The starting design was a 75-residue minibinder with three helices, modelled against a phage tail protein, or possibly one domain of it.

Target sequence: MGKIPQGILGSLSGKVGSIIGGSWKGIDYIRIKPASVANPRTEGQVNQRNKFTITLEYLQATKDFIKIGYKSFATKKTEFNAAMSYVLNNAVGGVAPNFTIDYSLALLSRGGLSGVLNGTTDLTNAGQVSFGWGDNSAEGNANATDKAMVLVYNPSKKESISILDGADRTVGSQVVTIPGTYAGDAVELFMAFVSADGTQVSNSVYLGSGTAA

Starting binder: SEEEEEEENRRQQDELISYMQEYVDLAEDPNTTAEQYLALIEKVARLRGRVKNEELKQNADAFMVKIMRAFEAAQ

Predicted complex (target, then binder):
């Protein structure tokens, strides 16, 4: 892969202009963007200023979870499309240029299965996150055999670690091994349940942030 | 009408999101080629040309920059 003179737009202008523009305004906008867009620091600020970009990064990193968590909303859209629409409309806060995701509202799972009772997390052991919960299998439509879904999102690395068919609801705990490279990073912690036959999910719950050990 | 414009903007937002789904699928597949990213850029550019809502134009533009970086890395 060769270097692109004058940044990405300079080298692509001929082919990209032919492919994405011809006379399309969006392509002209990209081709004439200031050199400041090629600056990595300015580029990072532009990415943070766009609510679609921060939402895309979040849902790309958590896509396996939302494929289960949004199944019931995927009749005319994909799970990803349903999740993207929901998070954009309900969980993006702030104003340009400082959009952020409110993780307490940014559901990774939406459904009518009984949710997480008294969820807890413990990050004190290096290389792992421990999730805990109470056994509510005698309440609502909860079943003893519902499987825990747990997720550790690392926003600085734009990736996640998850278990999607974890311990039974009645077990009350699940440990997730995380990469050693996460040590010192802030992580965002989520949990939900899925029925053993995979047909029902709970709403996810945000269990807070912590520092990976 | 305003109602018709809101409905069209909603459809165009959904179309943009579907291209973001395609991007996620392409980025995950180790066999994805640069030509596949260019094809996706073309789809987003054609949508962008039909969009009247300024916020949606800006979102499409930012997304095309993201795809262009993936294209550069795949060459």
């Amino acid at each position: 892969m060769g270097k692109i003179p004058q940044g990405i737009l300079g080298s692509l202008s001929g082919k990209v202009g032919s492919i994405i523009g011809g006379s399309w305004k969006g392509i002209d906008y990209i081709r004439i963007k200031p050199a400041s867009v090629a600056n990595p620091r300015t580029e990072g600020q532009v990415n943070q200023r766009n609510k679609f970009t921060i939402t895309l990064e979040y849902l790309q990193a958590t896509k396996d979870f939302i494929k289960i968590g949004y199944k019931s909303f995927a009749t005319k859209k994909t799970e990803f499309n349903a999740a993207m629409s929901y998070v954009l409309n309900n969980a993006v806060g702030g104003v340009a240029p400082n959009f952020t995701i409110d993780y307490s509202l940014a559901l990774l799972s939406r459904g009518g299965l009984s949710g997480v009772l008294n969820g807890t997390t413990d990050l004190t052991n290096a290389g792992q996150v421990s999730f805990g919960w109470g056994d509510n299998s005698a309440e609502g439509n909860a079943n003893a055999t519902d499987k825990a879904m747990v997720l550790v999102y690392n926003p600085s690395k734009k990736e996640s670690i998850s278990i999607l068919d974890g311990a039974d609801r009645t077990v009350g705990s699940q440990v997730v091994t995380i990469p050693g490279t996460y040590a010192g990073d802030a992580v965002e912690l989520f949990m939900a349940f899925v029925s053993a036959d995979g047909t029902q999910v709970s709403n996810s719950v945000y269990l807070g942030s912590g520092t990976a050990a | 009408s305003e109602e018709e414009e809101e409905e069209e903007n909603r459809r165009q937002q959904d179309e943009l999101i579907s291209y973001m789904q395609e991007y996620v699928d392409l980025a995950e597949d180790p066999n994805t080629t640069a030509e596949q990213y260019l094809a996706l850029i073309e789809k987003v550019a054609r949508l962008r040309g039909r969009v009247k809502n300024e916020e949606l134009k800006q979102n499409a533009d930012a997304f095309m920059v993201k795809i262009m970086r993936a294209f550069e890395a795949a060459q």

Helix 1 laid binder residues L16, I17, M20 and V24 across a hydrophobic patch formed by the target's F52, L56, F80 and M84. Helix 3 met the same patch and made polar contacts with target E43, N50 and K51. Every structure and every effect on binding described here came from a model's predictions, and none was measured.

## Variant 1

Changing N to S at position 59, in binder helix 3, gave a design predicted to bind more tightly. Serine kept the hydrogen bond to target N50 and the contact with target F52, but no longer pressed against N50. The binder shifted and brought its own L56 onto F52, suggesting that the smaller side chain allowed a better fit. This became the incumbent, the design on which further substitutions were made.

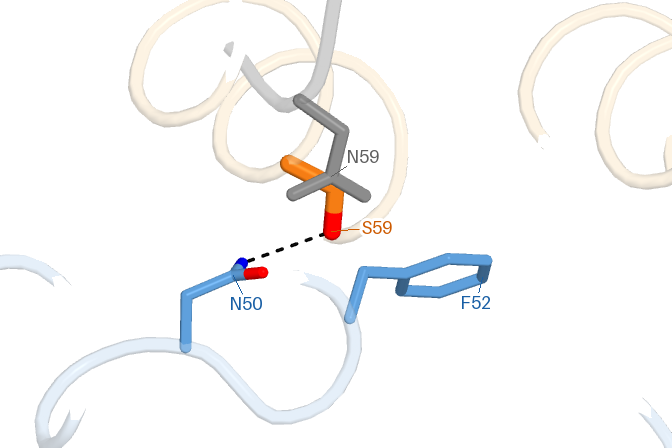
N to S at position 59 beside target N50 and F52, with the old side chain gray, the new one orange and target residues blue. In every panel, a dashed line is a polar contact in that particular model; the text goes by what most predictions agree on, which may be fewer bonds.

## Variant 2

With A to K at position 62, the design was far less likely to bind, by the model. The helix 3 alanine had nestled against target N50, whereas lysine only grazed Q48, N50 and T53. A long, charged side chain probably did not fit there.

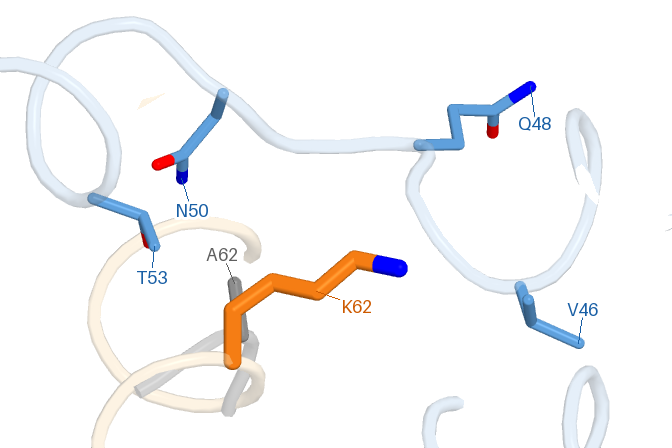
A to K at position 62, near target Q48, N50 and T53.

## Variant 3

A to E at position 27 left predicted binding about the same. Both side chains merely brushed target Q60 from helix 1. A new salt bridge between binder E28 and target K63 brought no evident gain, and the incumbent stayed.

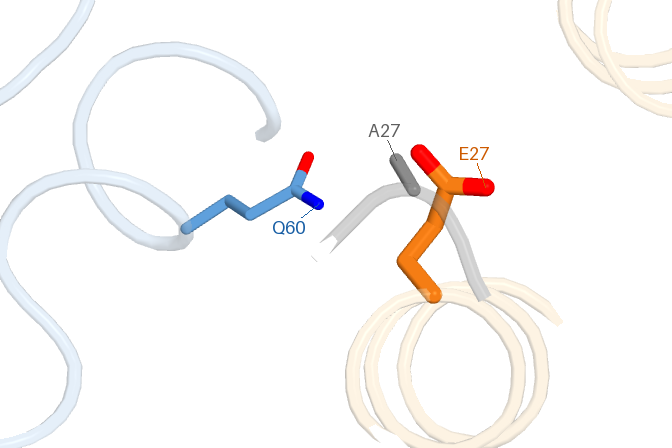
A to E at position 27, beside target Q60.

## Variant 4

This variant combined A to V at position 27, E to M at 42 and S to N at 59, and was predicted to bind much more weakly. Valine still hardly reached target Q60, while position 42 in helix 2 traded target W24 for I4. With asparagine restored, binder L56 lost target F52. That reversal plausibly contributed, though its share could not be separated.

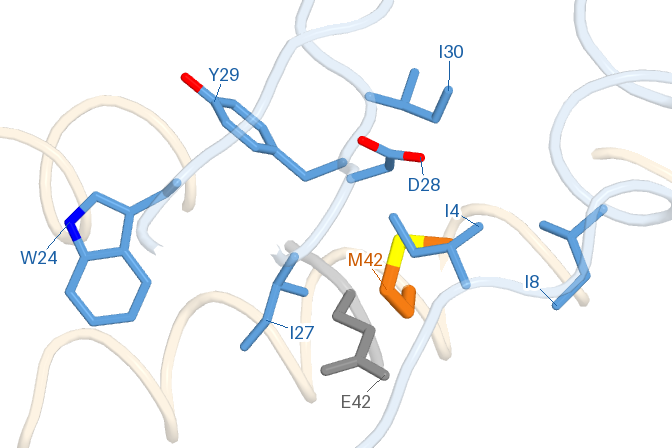
E to M at position 42, with target residues including I4 and W24.

## Variant 5

By the model, A to R at position 27 made binding neither more nor less likely, and it was not kept. Arginine skimmed target Q60 as alanine had. Since either charge was tolerated, this position appeared peripheral.

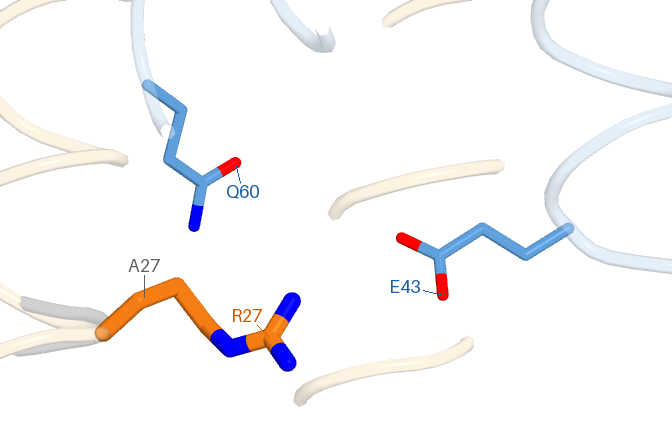
A to R at position 27 near target E43 and Q60, with the old binder laid onto the new pose.

## Variant 6

Substituting K to N at position 66 weakened predicted binding. The helix 3 lysine had formed a salt bridge with target E43 and lain against target L56. Asparagine made only glancing contact with target N47 and T53, so lysine's reach and charge probably both mattered.

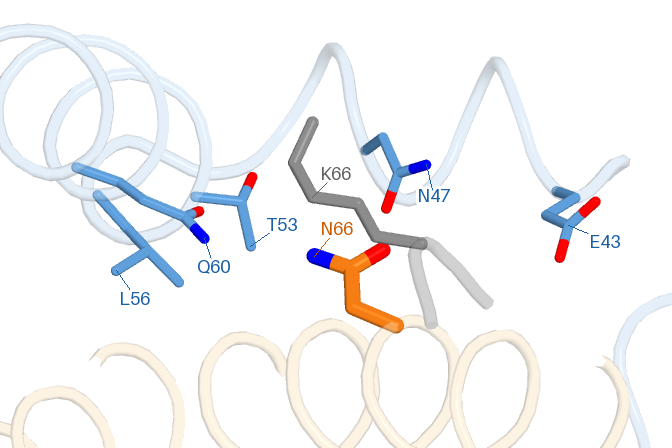
K to N at position 66, near target E43, N47, T53 and L56.

## Variant 7

Together, Y to L at position 23, Q to E at 58 and F to V at 71 made binding far less likely, by the model. Binder Y23 had rested on target L56, Q58 had grazed target N50, and F71 had lacked a steady partner. The variant could not be placed reliably, leaving no new contacts to explain the loss.

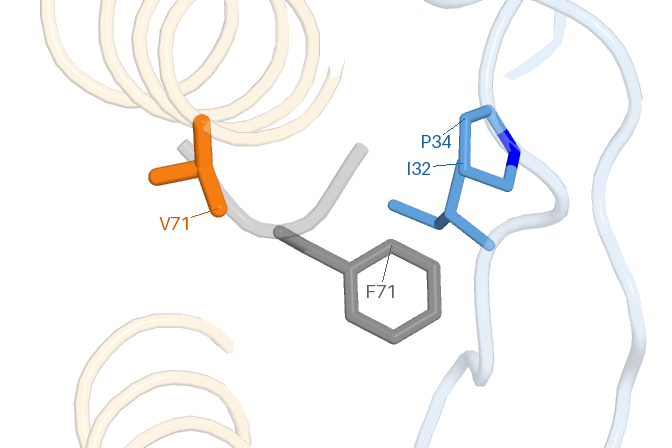
F to V at position 71 near target I32 and P34, with the variant laid onto the incumbent's pose.

## Variant 8

F to Q at position 71 had little effect on predicted binding and was not carried forward. Neither side chain, near the end of helix 3, engaged the target consistently.

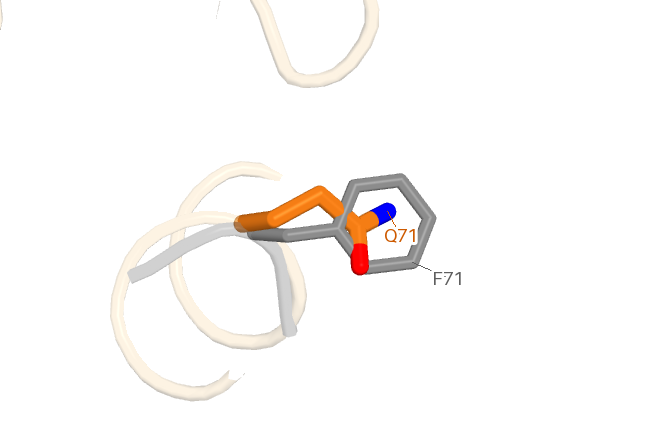
F to Q at position 71, with the old binder laid onto the new pose and no target residue close enough to draw.

## Variant 9

A design with M to F at position 20, R to G at 46 and S to L at 59 was predicted to bind far more weakly. It had no dependable placement. Binder M20 had lain among target F52, L56 and F80, and S59 had hydrogen-bonded to target N50, so bulkier replacements may have crowded the interface. Binder R46 had no lasting contact, but glycine could have destabilized helix 2.

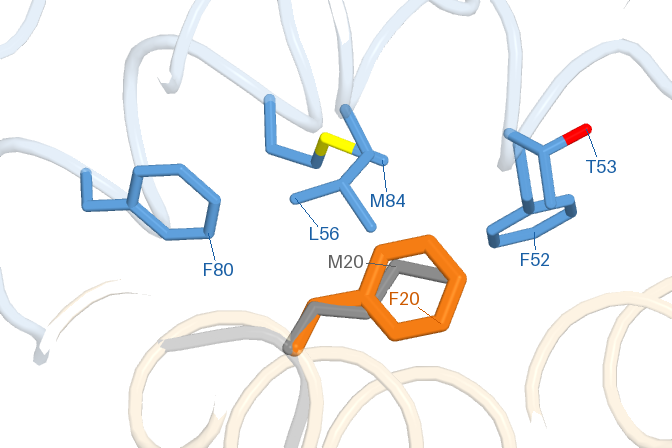
M to F at position 20 among target F52, L56 and F80, with the variant laid onto the incumbent's pose.

## Variant 10

Q to I at position 13, A to Y at 27 and V to I at 65 left the design about as likely to bind, by the model. Position 13 still met target F52, and position 27 still brushed target Q60. Binder I65 gained a contact with target V37, but the set did not displace the incumbent.

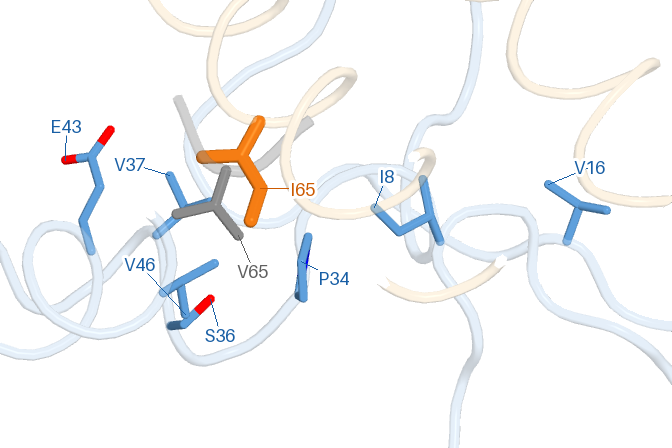
V to I at position 65, with target V37 and its neighbours.

## Variant 11

Predicted binding was weaker after S to H at position 59, R to I at 69 and F to M at 71. Histidine kept the hydrogen bond to target N50, but binder L56 and A62 lost their packing, possibly displaced by the larger ring. Position 69 let go of target E43, while methionine reached target Y29.

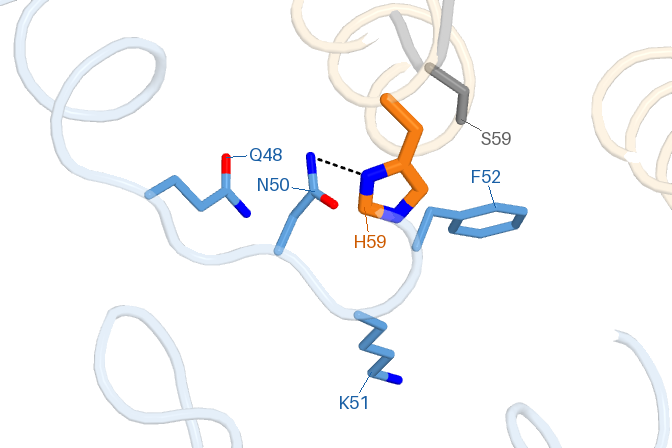
S to H at position 59, beside target N50 and F52.

## Variant 12

E to R at position 28, K to S at 66 and R to D at 69 made the design much less likely to bind, by the model, which found no convincing placement. Binder K66 and R69 had both contacted target E43, and binder E28 had lain against target K63. The substitutions removed a salt bridge partner and may have brought like charges together at both sites.

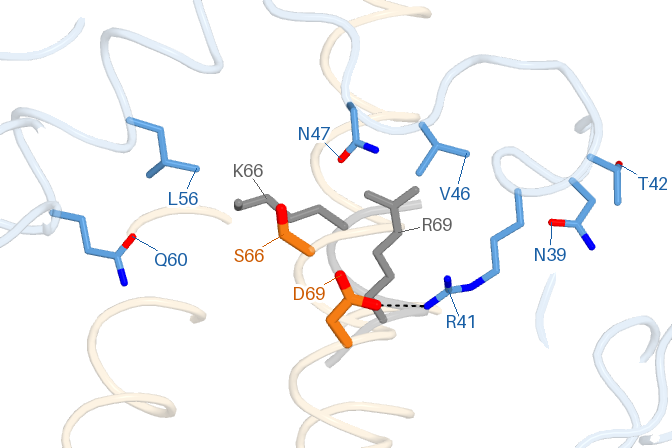
R to D at position 69 and K to S at 66, near target R41, N47 and L56.

## Variant 13

The combination of Q to E at position 21, E to D at 28 and I to Y at 41 was predicted to bind more tightly. In helix 1, E21 kept the hydrogen bond to target T78 and the contact with F80, and added packing against T78. Binder D28 formed a salt bridge with target K63. From helix 2, tyrosine settled on target I32, where isoleucine had only grazed I30. Any of these could have helped, and all were carried forward in the new incumbent.

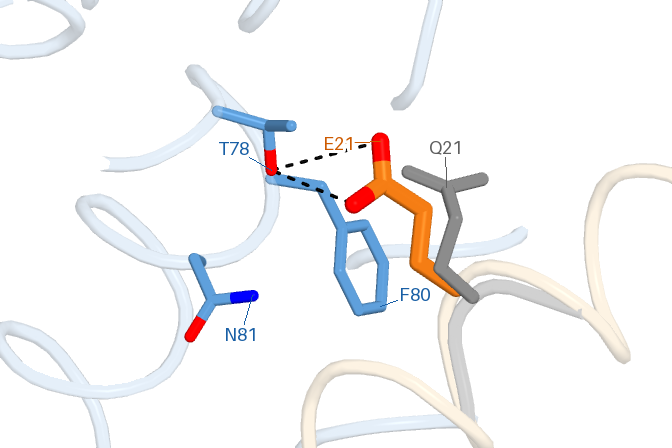
Q to E at position 21, beside target T78, F80 and N81.

## Variant 14

Y to V at position 41, A to Y at 45 and F to L at 71 scarcely changed predicted binding, so the incumbent remained. Its Y41 had touched target I32, and its F71 had by then reached target W24 and Y29. None of the new side chains held a steady contact, suggesting that those interactions were dispensable.

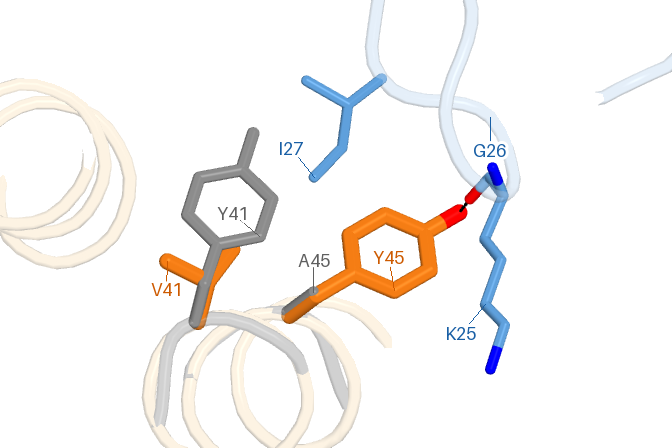
A to Y at position 45 and Y to V at 41 near target K25, G26 and I27, with the old binder laid onto the new pose.

## Variant 15

With L to Y at position 56, F to R at 63 and R to S at 69, modelled binding was far weaker. Tyrosine still met target F52, but arginine lost the packing of binder F63 against target L56, and serine lost the hydrogen bond to the backbone of target R41. Placing a charge against the hydrophobic patch was a plausible cause, though it was not tested alone.

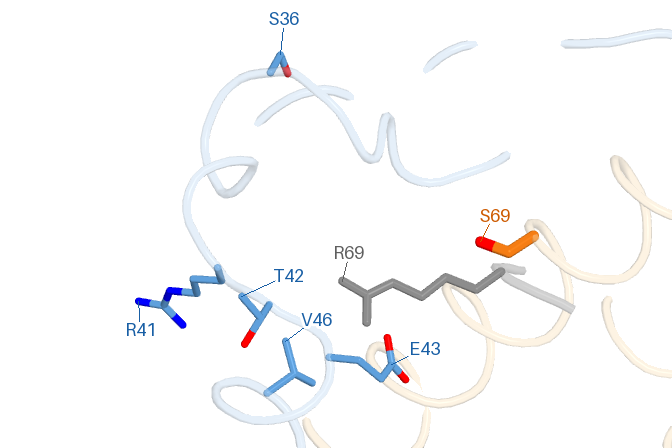
R to S at position 69, near target R41, T42 and E43.

## Variant 16

Q to E at position 13, L to I at 38 and L to R at 56 made binding less likely, by the model. Position 38 had no steady contact before or after. Binder positions 13 and 56 both stayed on target F52, whose aromatic ring may have been poorly suited to charged neighbours.

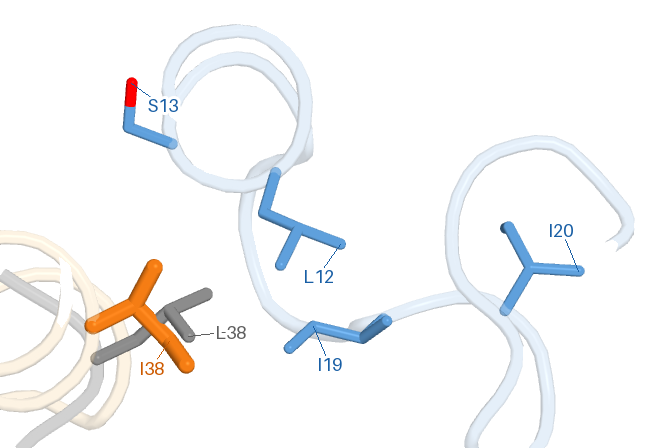
L to I at position 38, with target L12, S13, I19 and I20.

## Variant 17

The model predicted weaker binding for Y to I at position 41, E to G at 42 and S to N at 59. Position 41 lost target I32, and position 42 remained without a steady partner. Asparagine stayed against target F52 but made no hydrogen bond to N50.

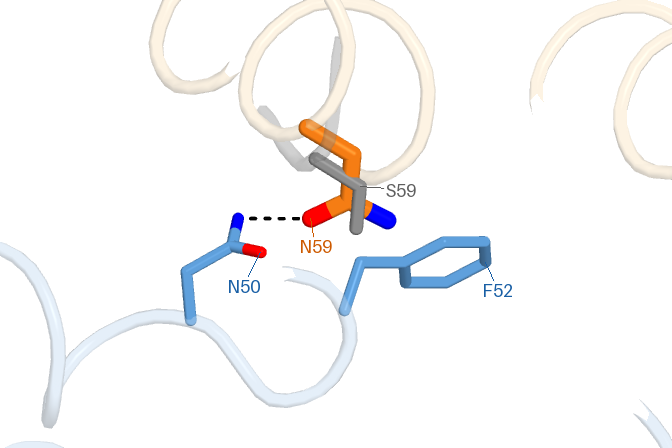
S to N at position 59, beside target N50 and F52.

## Variant 18

On its own, S to N at position 59 gave a design predicted to bind more weakly. The hydrogen bond to target N50 disappeared, as did the links from binder K66 to target E43 and from binder R69 to target R41. One slightly larger side chain apparently disturbed contacts farther along helix 3.

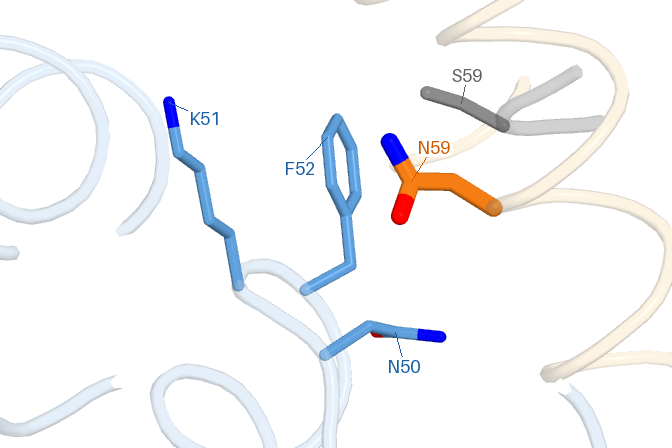
S to N at position 59, with target N50, K51 and F52.

## The final design

Variant 13 was the best overall and was predicted to bind far more tightly than the starting design. It carried N to S at position 59, Q to E at 21, E to D at 28 and I to Y at 41.

Final binder: SEEEEEEENRRQQDELISYMEEYVDLADDPNTTAEQYLALYEKVARLRGRVKNEELKQSADAFMVKIMRAFEAAQ

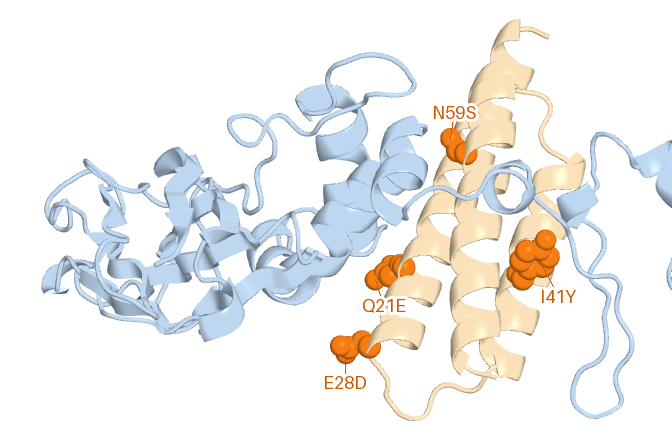
The final complex, with the target pale blue, the binder pale orange and side chains that differ from the start as orange spheres.

The predictions favored a binder that covered the target's F52, L56, F80 and M84 with hydrophobic side chains, supplied here by its own L16, I17, M20, V24, L56 and F63. Beside target N50 they favored small residues, namely a hydrogen-bonding serine at position 59 and alanine at 62. Target E43 was best served by a long, positive side chain at 66. Arginine at 69 and acidic residues at 21 and 28, facing target T78 and K63, also looked useful, although the evidence came only from combined substitutions.

Binder positions 27 and 71 tolerated change, and tyrosine at 41 appeared optional. The predictions argued against adding bulk at 59 or 62, removing the lysine at 66 and, less certainly, placing new charges against the target's hydrophobic patch.